A binder for this site on a STAS domain-containing protein from Xanthomonadaceae faces a mixed chemical problem. The surface is mostly helical, with small alanines lying among larger hydrophobic side chains, yet polar and charged groups interrupt it. How can a 91-residue minibinder cover the greasy parts without stranding the polar ones? Every structure and every verdict on binding here comes from computation, not measurement.

Target sequence: MDTVTLQSDLGIESSAGLKDMLATHVAVDAPLAVDGAGVQRVHTASLQVLAAWWQARTLHARETRWAEIGEPLRAAVRTLGLDSALAITDAPAHPTSPMERTP

Starting binder: SSKKEILLSILIQFDFEVTILSTLAKEDGEESKEKKKAIKELKKRLEKITKMIENGESYEKIKKKFKELAKIMEDNGVSLSNFVFYRAFFN

Mutations are always in the binder, and target residues are marked as such.

## Round 1: Position 85

Q: Phe85, in the binder's fourth helix, rests against target Thr44. What does Phe85Trp do?

A: It is predicted to be harmless, with no real gain. Tryptophan keeps that contact and adds a backbone hydrogen bond with target Gln48, so the larger ring seems merely tolerated. The start remains the working design.

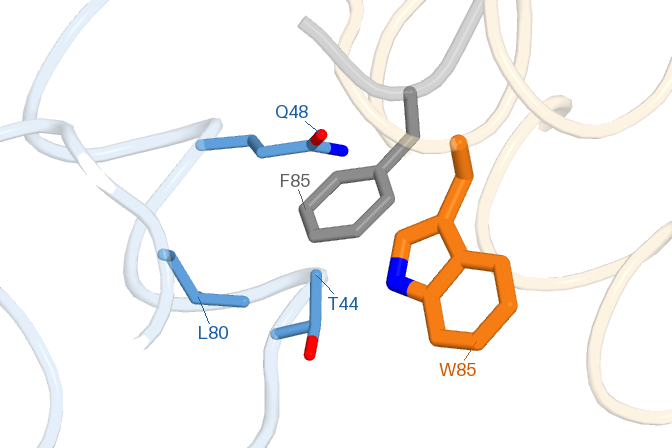
Phe85Trp near target Thr44, Gln48 and Leu80, with the old side chain gray, the new one orange and target residues blue. Only one of the repeated predictions is pictured each time, with dashes for its possible hydrogen bonds; the description keeps to bonds found in a majority of the models.

## Round 2: A loop aromatic

Q: Loop residue Phe83 only grazes target Gln48. Does Phe83Trp matter?

A: This too is predicted to be harmless, and is not kept. Trp83 finds no lasting partner, and binder Gln13 loses its hydrogen bond to target Gln48, apparently at little cost.

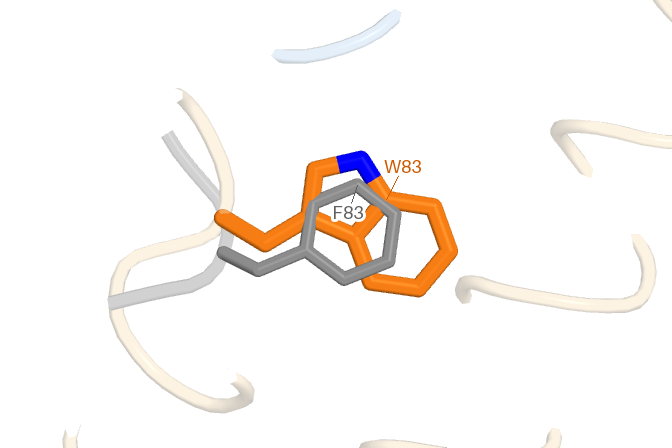
Phe83Trp, with no target residue close enough to draw.

## Round 3: Two phenylalanines

Q: Phe16, in the first helix, lies against target Lys19, Val49, Ala52 and Trp53, while Phe85 meets target Thr44. What about Phe16Leu with Phe85Lys?

A: The pair is predicted to be harmful and is dropped. No reliable binding arrangement emerges. Leucine may underfill the ring's space, but the new lysine could also be responsible.

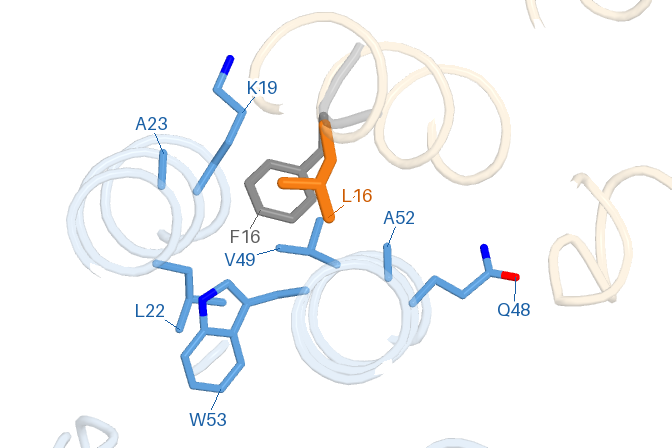
Phe16Leu laid onto the earlier pose, with target Lys19, Val49, Ala52 and Trp53.

## Round 4: Along the first helix

Q: Besides Phe16's cluster, Glu17 brushes target Ala52, Leu24 meets target Ala27 and His60, and Asp28 skims target His60 and Arg62. How do Phe16Asp, Glu17Asp, Leu24Ala and Asp28Asn fare?

A: They are predicted to be very harmful and are discarded. The binder's placement becomes uncertain. Burying a carboxylate and shortening Leu24 are plausible costs, though neither is isolated.

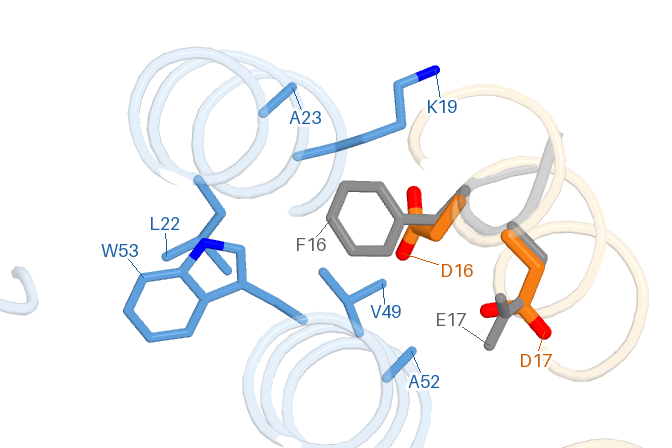
Phe16Asp and Glu17Asp laid onto the earlier pose, near target Lys19, Val49, Ala52 and Trp53.

## Round 5: Position 23

Q: Thr23, in the first helix, touches target Val26. What follows from Thr23Ile?

A: The mutation is predicted to be helpful and enters the working design. Ile23 reaches target Ala23 as well as Val26, probably because hydrocarbon suits this patch better than a hydroxyl. Elsewhere, binder Val84 gains contact with target Gln48, and binder Glu27 forms a salt bridge with target Arg62, though it also nears the like-charged target Asp29.

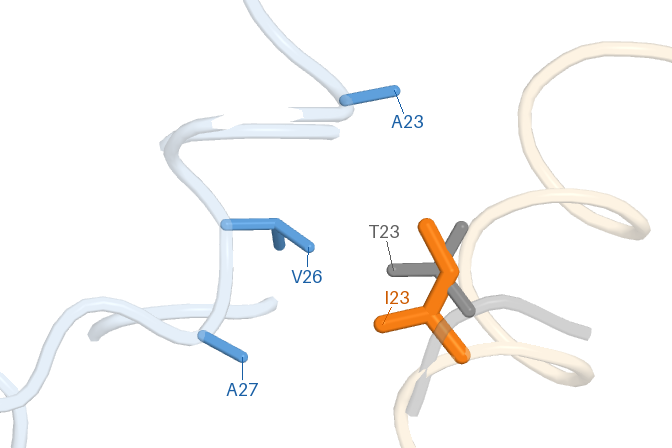
Thr23Ile beside target Ala23, Val26 and Ala27.

## Round 6: Back to the loop

Q: Phe83 still hardly meets target Gln48. What does Phe83Ile bring?

A: A harmful effect is predicted, so phenylalanine stays. Ile83 is equally marginal, while binder Gln13 shifts its hydrogen bond from target Gln48 to the backbone of target Val49, and binder Ile12 leaves target Ser15. The branched side chain may alter the loop, but its own contacts explain little.

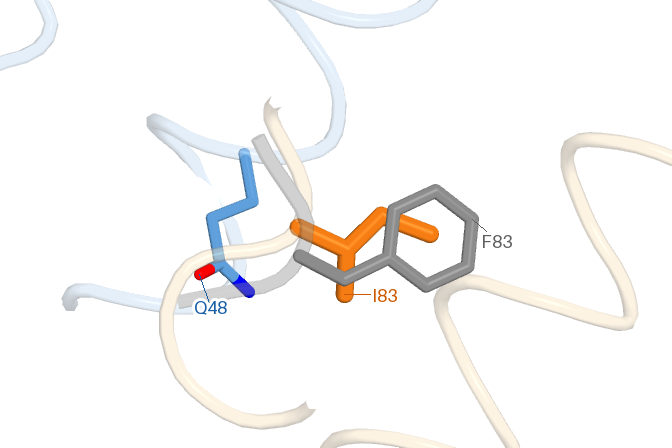
Phe83Ile beside target Gln48.

## Round 7: Four polar replacements

Q: Glu5 grazes target Ile12, Phe16 holds its cluster, Glu27 pairs with target Arg62, and Phe85 contacts target His43, Thr44 and Gln48. What of Glu5Asp, Phe16Gln, Glu27Asp and Phe85Arg?

A: Together they are predicted to be severely harmful, and none is kept. The model finds no dependable pose, perhaps because two hydrophobic rings disappear at once.

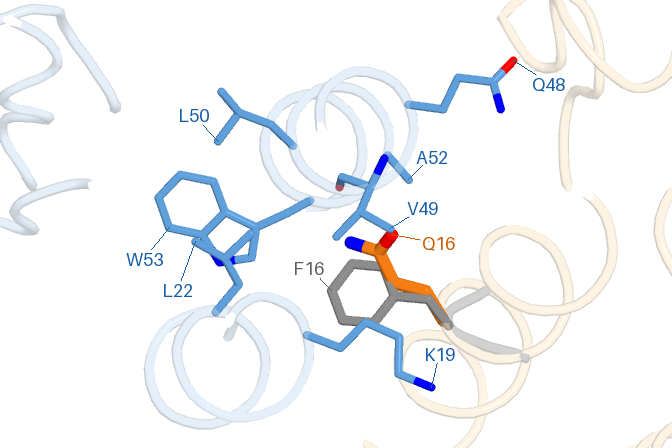
Phe16Gln laid onto the earlier pose, among target Lys19, Leu22, Val49 and Trp53.

## Round 8: Positions 17 and 84

Q: Glu17 brushes target Ala52. Val84, in the fourth helix, nestles against target Thr44, Gln48 and Leu82, with a backbone hydrogen bond to that glutamine. What happens with Glu17Val and Val84Gln?

A: The prediction is strongly harmful, and both are dropped. No convincing complex forms. Val84 had more contacts to lose, making its polar replacement the likelier, though unproven, cause.

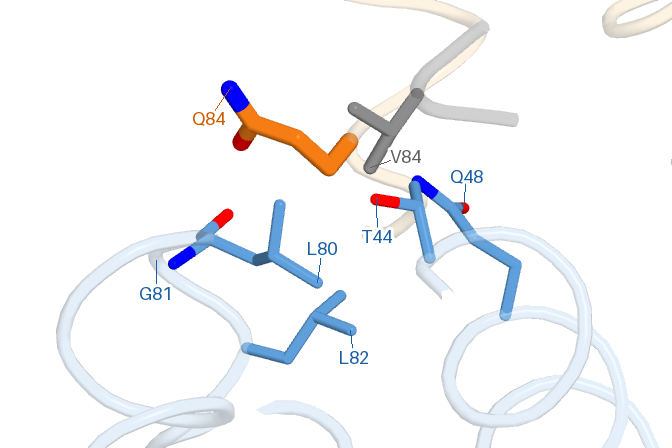
Val84Gln near target Thr44, Gln48 and Leu82.

## Round 9: A charge pair

Q: Asp15, in the first helix, forms a salt bridge with target Lys19. How does Asp15Tyr fare?

A: This single mutation is predicted to be very harmful and is rejected. The binder has no trustworthy placement. Tyrosine cannot balance the lysine's charge, and its bulk may add to the trouble.

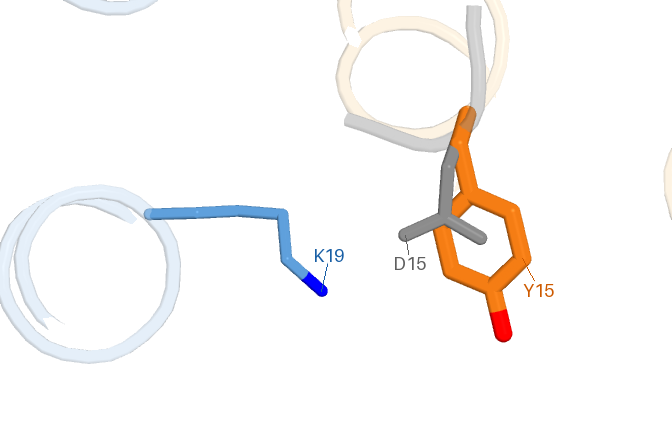
Asp15Tyr beside target Lys19.

## Round 10: Positions 15 and 85

Q: With Asp15 paired to target Lys19, and Phe85 against target His43, Thr44 and Gln48, what do Asp15Ala and Phe85Leu do?

A: They are predicted to be harmful and are set aside. Ala15 makes no steady contact. Leu85 retains target Thr44 and the backbone bond with Gln48, but loses His43. Given round 9, the missing salt bridge is the natural suspect.

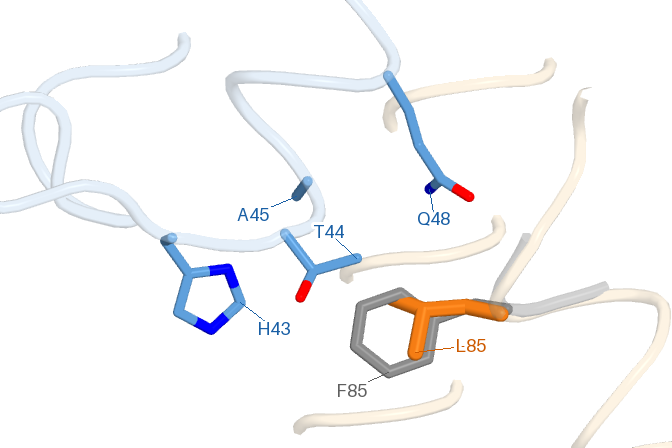
Phe85Leu with target His43, Thr44, Ala45 and Gln48.

## Round 11: Positions 28 and 84

Q: Asp28 skims target His60, and Val84 sits against target Thr44, Gln48 and Leu82. What comes of Asp28Ile with Val84Asn?

A: A very harmful result is predicted, leaving the working design unchanged. The pose is again unresolved. As in round 8, an amide at 84 may suit this spot poorly, but again it has a companion mutation.

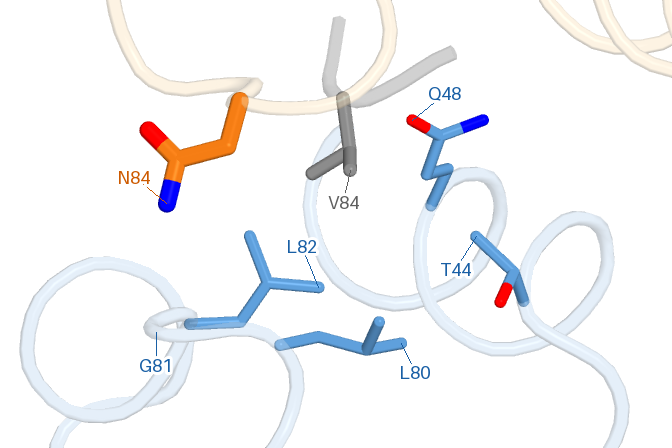
Val84Asn laid onto the earlier pose, near target Thr44, Gln48 and Leu82.

## Round 12: Around target Gln48

Q: Gln13, in the first helix, packs against target Gln48 and hydrogen-bonds to it. Val84 touches it too, along with target Thr44 and Leu82. What about Gln13Val and Val84Ile?

A: The pair is predicted to be very helpful, and both are carried forward. Val13 rests on target Ala45 and Gln48, while Ile84 keeps its packing and backbone bond with that glutamine. Binder Phe16 now reaches target Leu22, and binder Leu24 reaches target Val26. The first helix may be better seated, though neither mutation can claim sole credit.

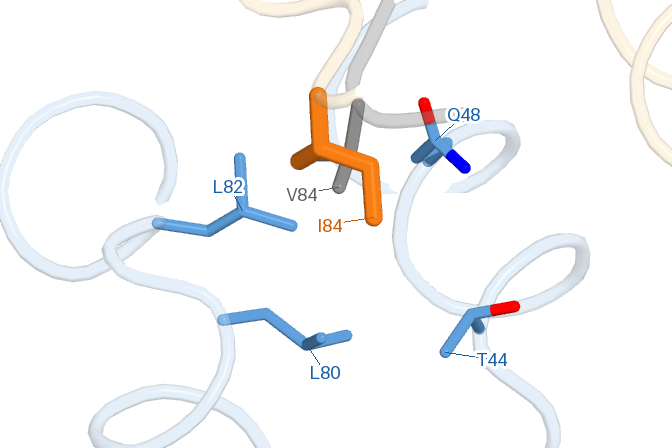
Val84Ile with target Thr44, Gln48, Leu80 and Leu82.

## Round 13: Similar shapes and polar groups

Q: Binder Ile12 touches target Ile12, Ser15 and Ala45. Phe16 fills its cluster, Leu24 covers target Val26, Ala27 and His60, and Ser79 grazes target Gln55. How do Ile12Val, Phe16Tyr, Leu24Thr and Ser79His fare?

A: The set is predicted to be highly harmful and is discarded. No credible pose remains. Tyrosine's hydroxyl may be awkward to bury, and the smaller residues at 12 and 24 may leave gaps.

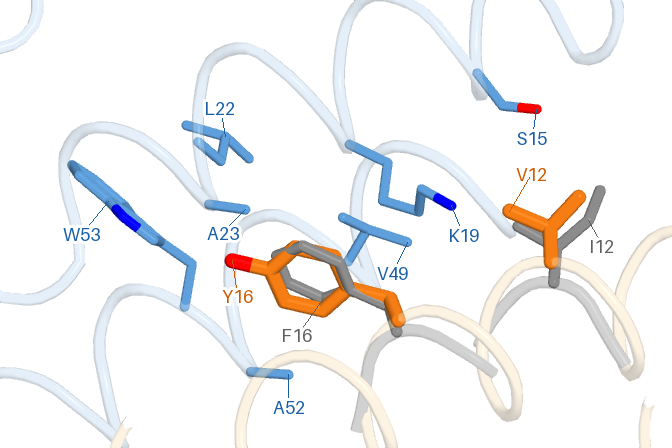
Phe16Tyr and Ile12Val near target Ser15, Lys19, Val49 and Trp53.

## Round 14: The periphery

Q: Leu8, Glu31 and Ala88 have no steady target partners, and Phe85 now only brushes target Gln48. What do Leu8Glu, Glu31Asp, Phe85Leu and Ala88Gln do?

A: They are predicted to be helpful, and all four join the working design. Only Leu85 makes a lasting contact, with target Thr44, while binder Asn82 gains a backbone hydrogen bond with target Gln48. Polar residues may also suit positions 8 and 88 better, so credit cannot be assigned.

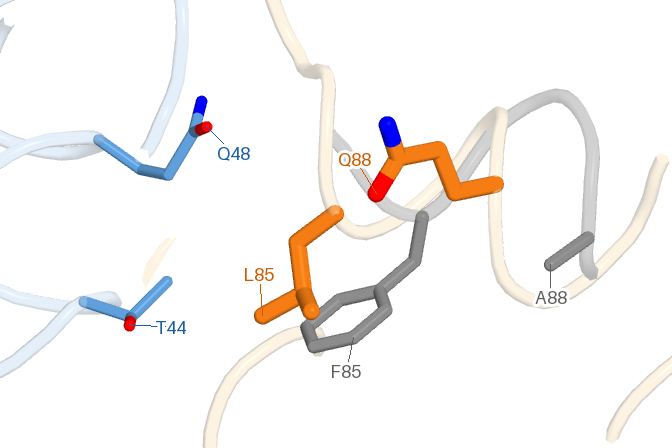
Phe85Leu and Ala88Gln near target Thr44 and Gln48.

## Round 15: The third helix

Q: Phe66, in the third helix, has no regular contact with the target. Does Phe66Leu matter?

A: It is predicted to be harmful and is not adopted. Leu66 also stays off the interface, yet binder Asn82 loses its bond with target Gln48. The ring may support the binder's own fold.

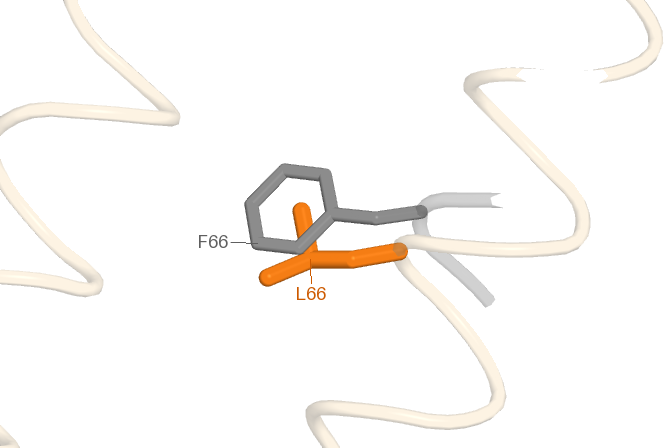
Phe66Leu, with no target residue close enough to draw.

## Round 16: Helix and loops

Q: Val13 leans on target Gln48 and Phe16 occupies its cluster, while Glu30 and Ser79 graze target His60 and Gln55, respectively. What of Val13His, Phe16Glu, Glu30Leu and Ser79Ile?

A: The combination is predicted to be very harmful and is dropped. Glu16 retains only target Val49, His13 barely makes contact, and Leu30 has no steady partner. Ile79 gains target Leu59, which probably cannot repay the lost aromatic packing.

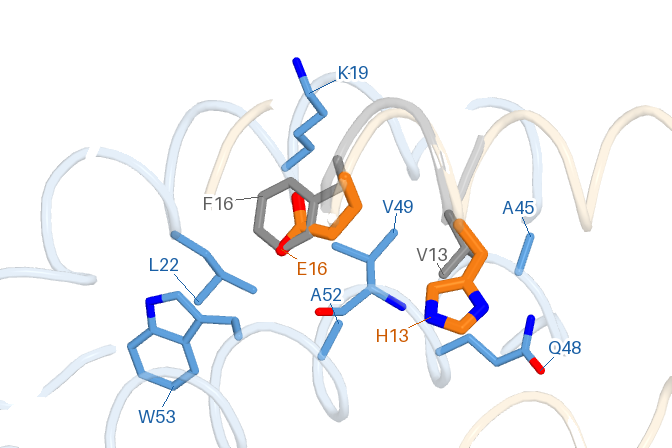
Phe16Glu and Val13His among target Lys19, Gln48, Val49, Ala52 and Trp53.

## Round 17: Across the interface

Q: Glu17 touches target Ala52, and Leu24 spans target Val26, Ala27, Ala56 and His60. Phe83 brushes target Gln48, with which Ile84 makes a backbone bond. What follows from Glu17Gln, Leu24Lys, Phe83His and Ile84Val?

A: These are predicted to be harmful and are not kept. His83 gains a hydrogen bond to target Gln48 and Val84 adds packing, but Lys24 holds only target His60, and binder Asp28 loses a salt bridge with target Arg62. Lost hydrophobic coverage at 24 is one plausible cause.

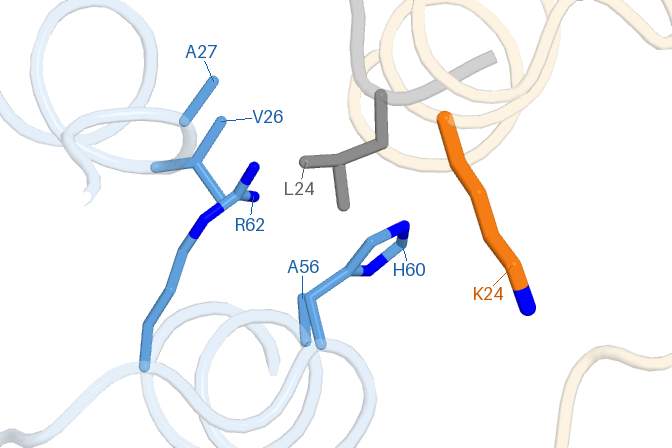
Leu24Lys with target Val26, Ala27, Ala56, His60 and Arg62.

## What this target wants

The best design is the one from round 14, which also carries the mutations of rounds 5 and 12. It is predicted to bind far better than the start, with a confidently modelled interface.

Final binder: SSKKEILESILIVFDFEVTILSILAKEDGEDSKEKKKAIKELKKRLEKITKMIENGESYEKIKKKFKELAKIMEDNGVSLSNFILYRQFFN

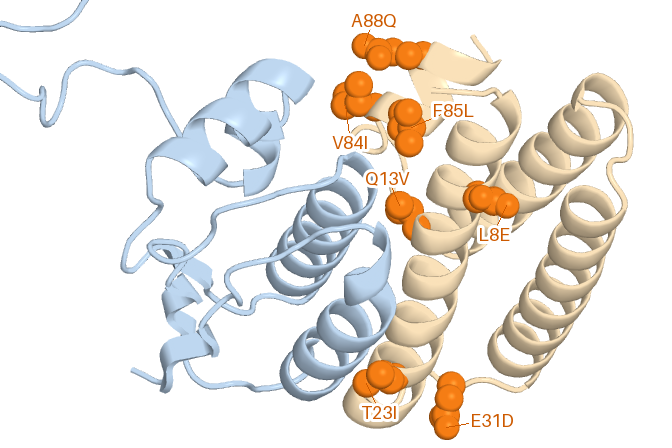
The final complex, with the target pale blue, the binder pale orange and side chains that differ from the start as orange spheres.

The predictions favor a hydrophobic face on the binder's first helix. Phe16 sits at its center, against target Lys19, Leu22, Val49, Ala52 and Trp53, flanked by binder Ile12 and Val13. Binder Ile20, Ile23 and Leu24 continue the face over target Val26 and its neighbors. Acidic residues border it, with binder Asp15 pairing with target Lys19, and binder Asp28 with target His60 and Arg62.

A second patch uses backbone hydrogen bonds from binder Asn82 and Ile84 to target Gln48, with binder Leu85 on target Thr44. Position 85 accepts several hydrophobic side chains.

The predictions argue against replacing Phe16 or Leu24, or putting an amide at 84, although these changes were only tried alongside others. They also favor keeping the charge at 15 and the aromatic rings at 66 and 83, even though those rings contribute little direct contact.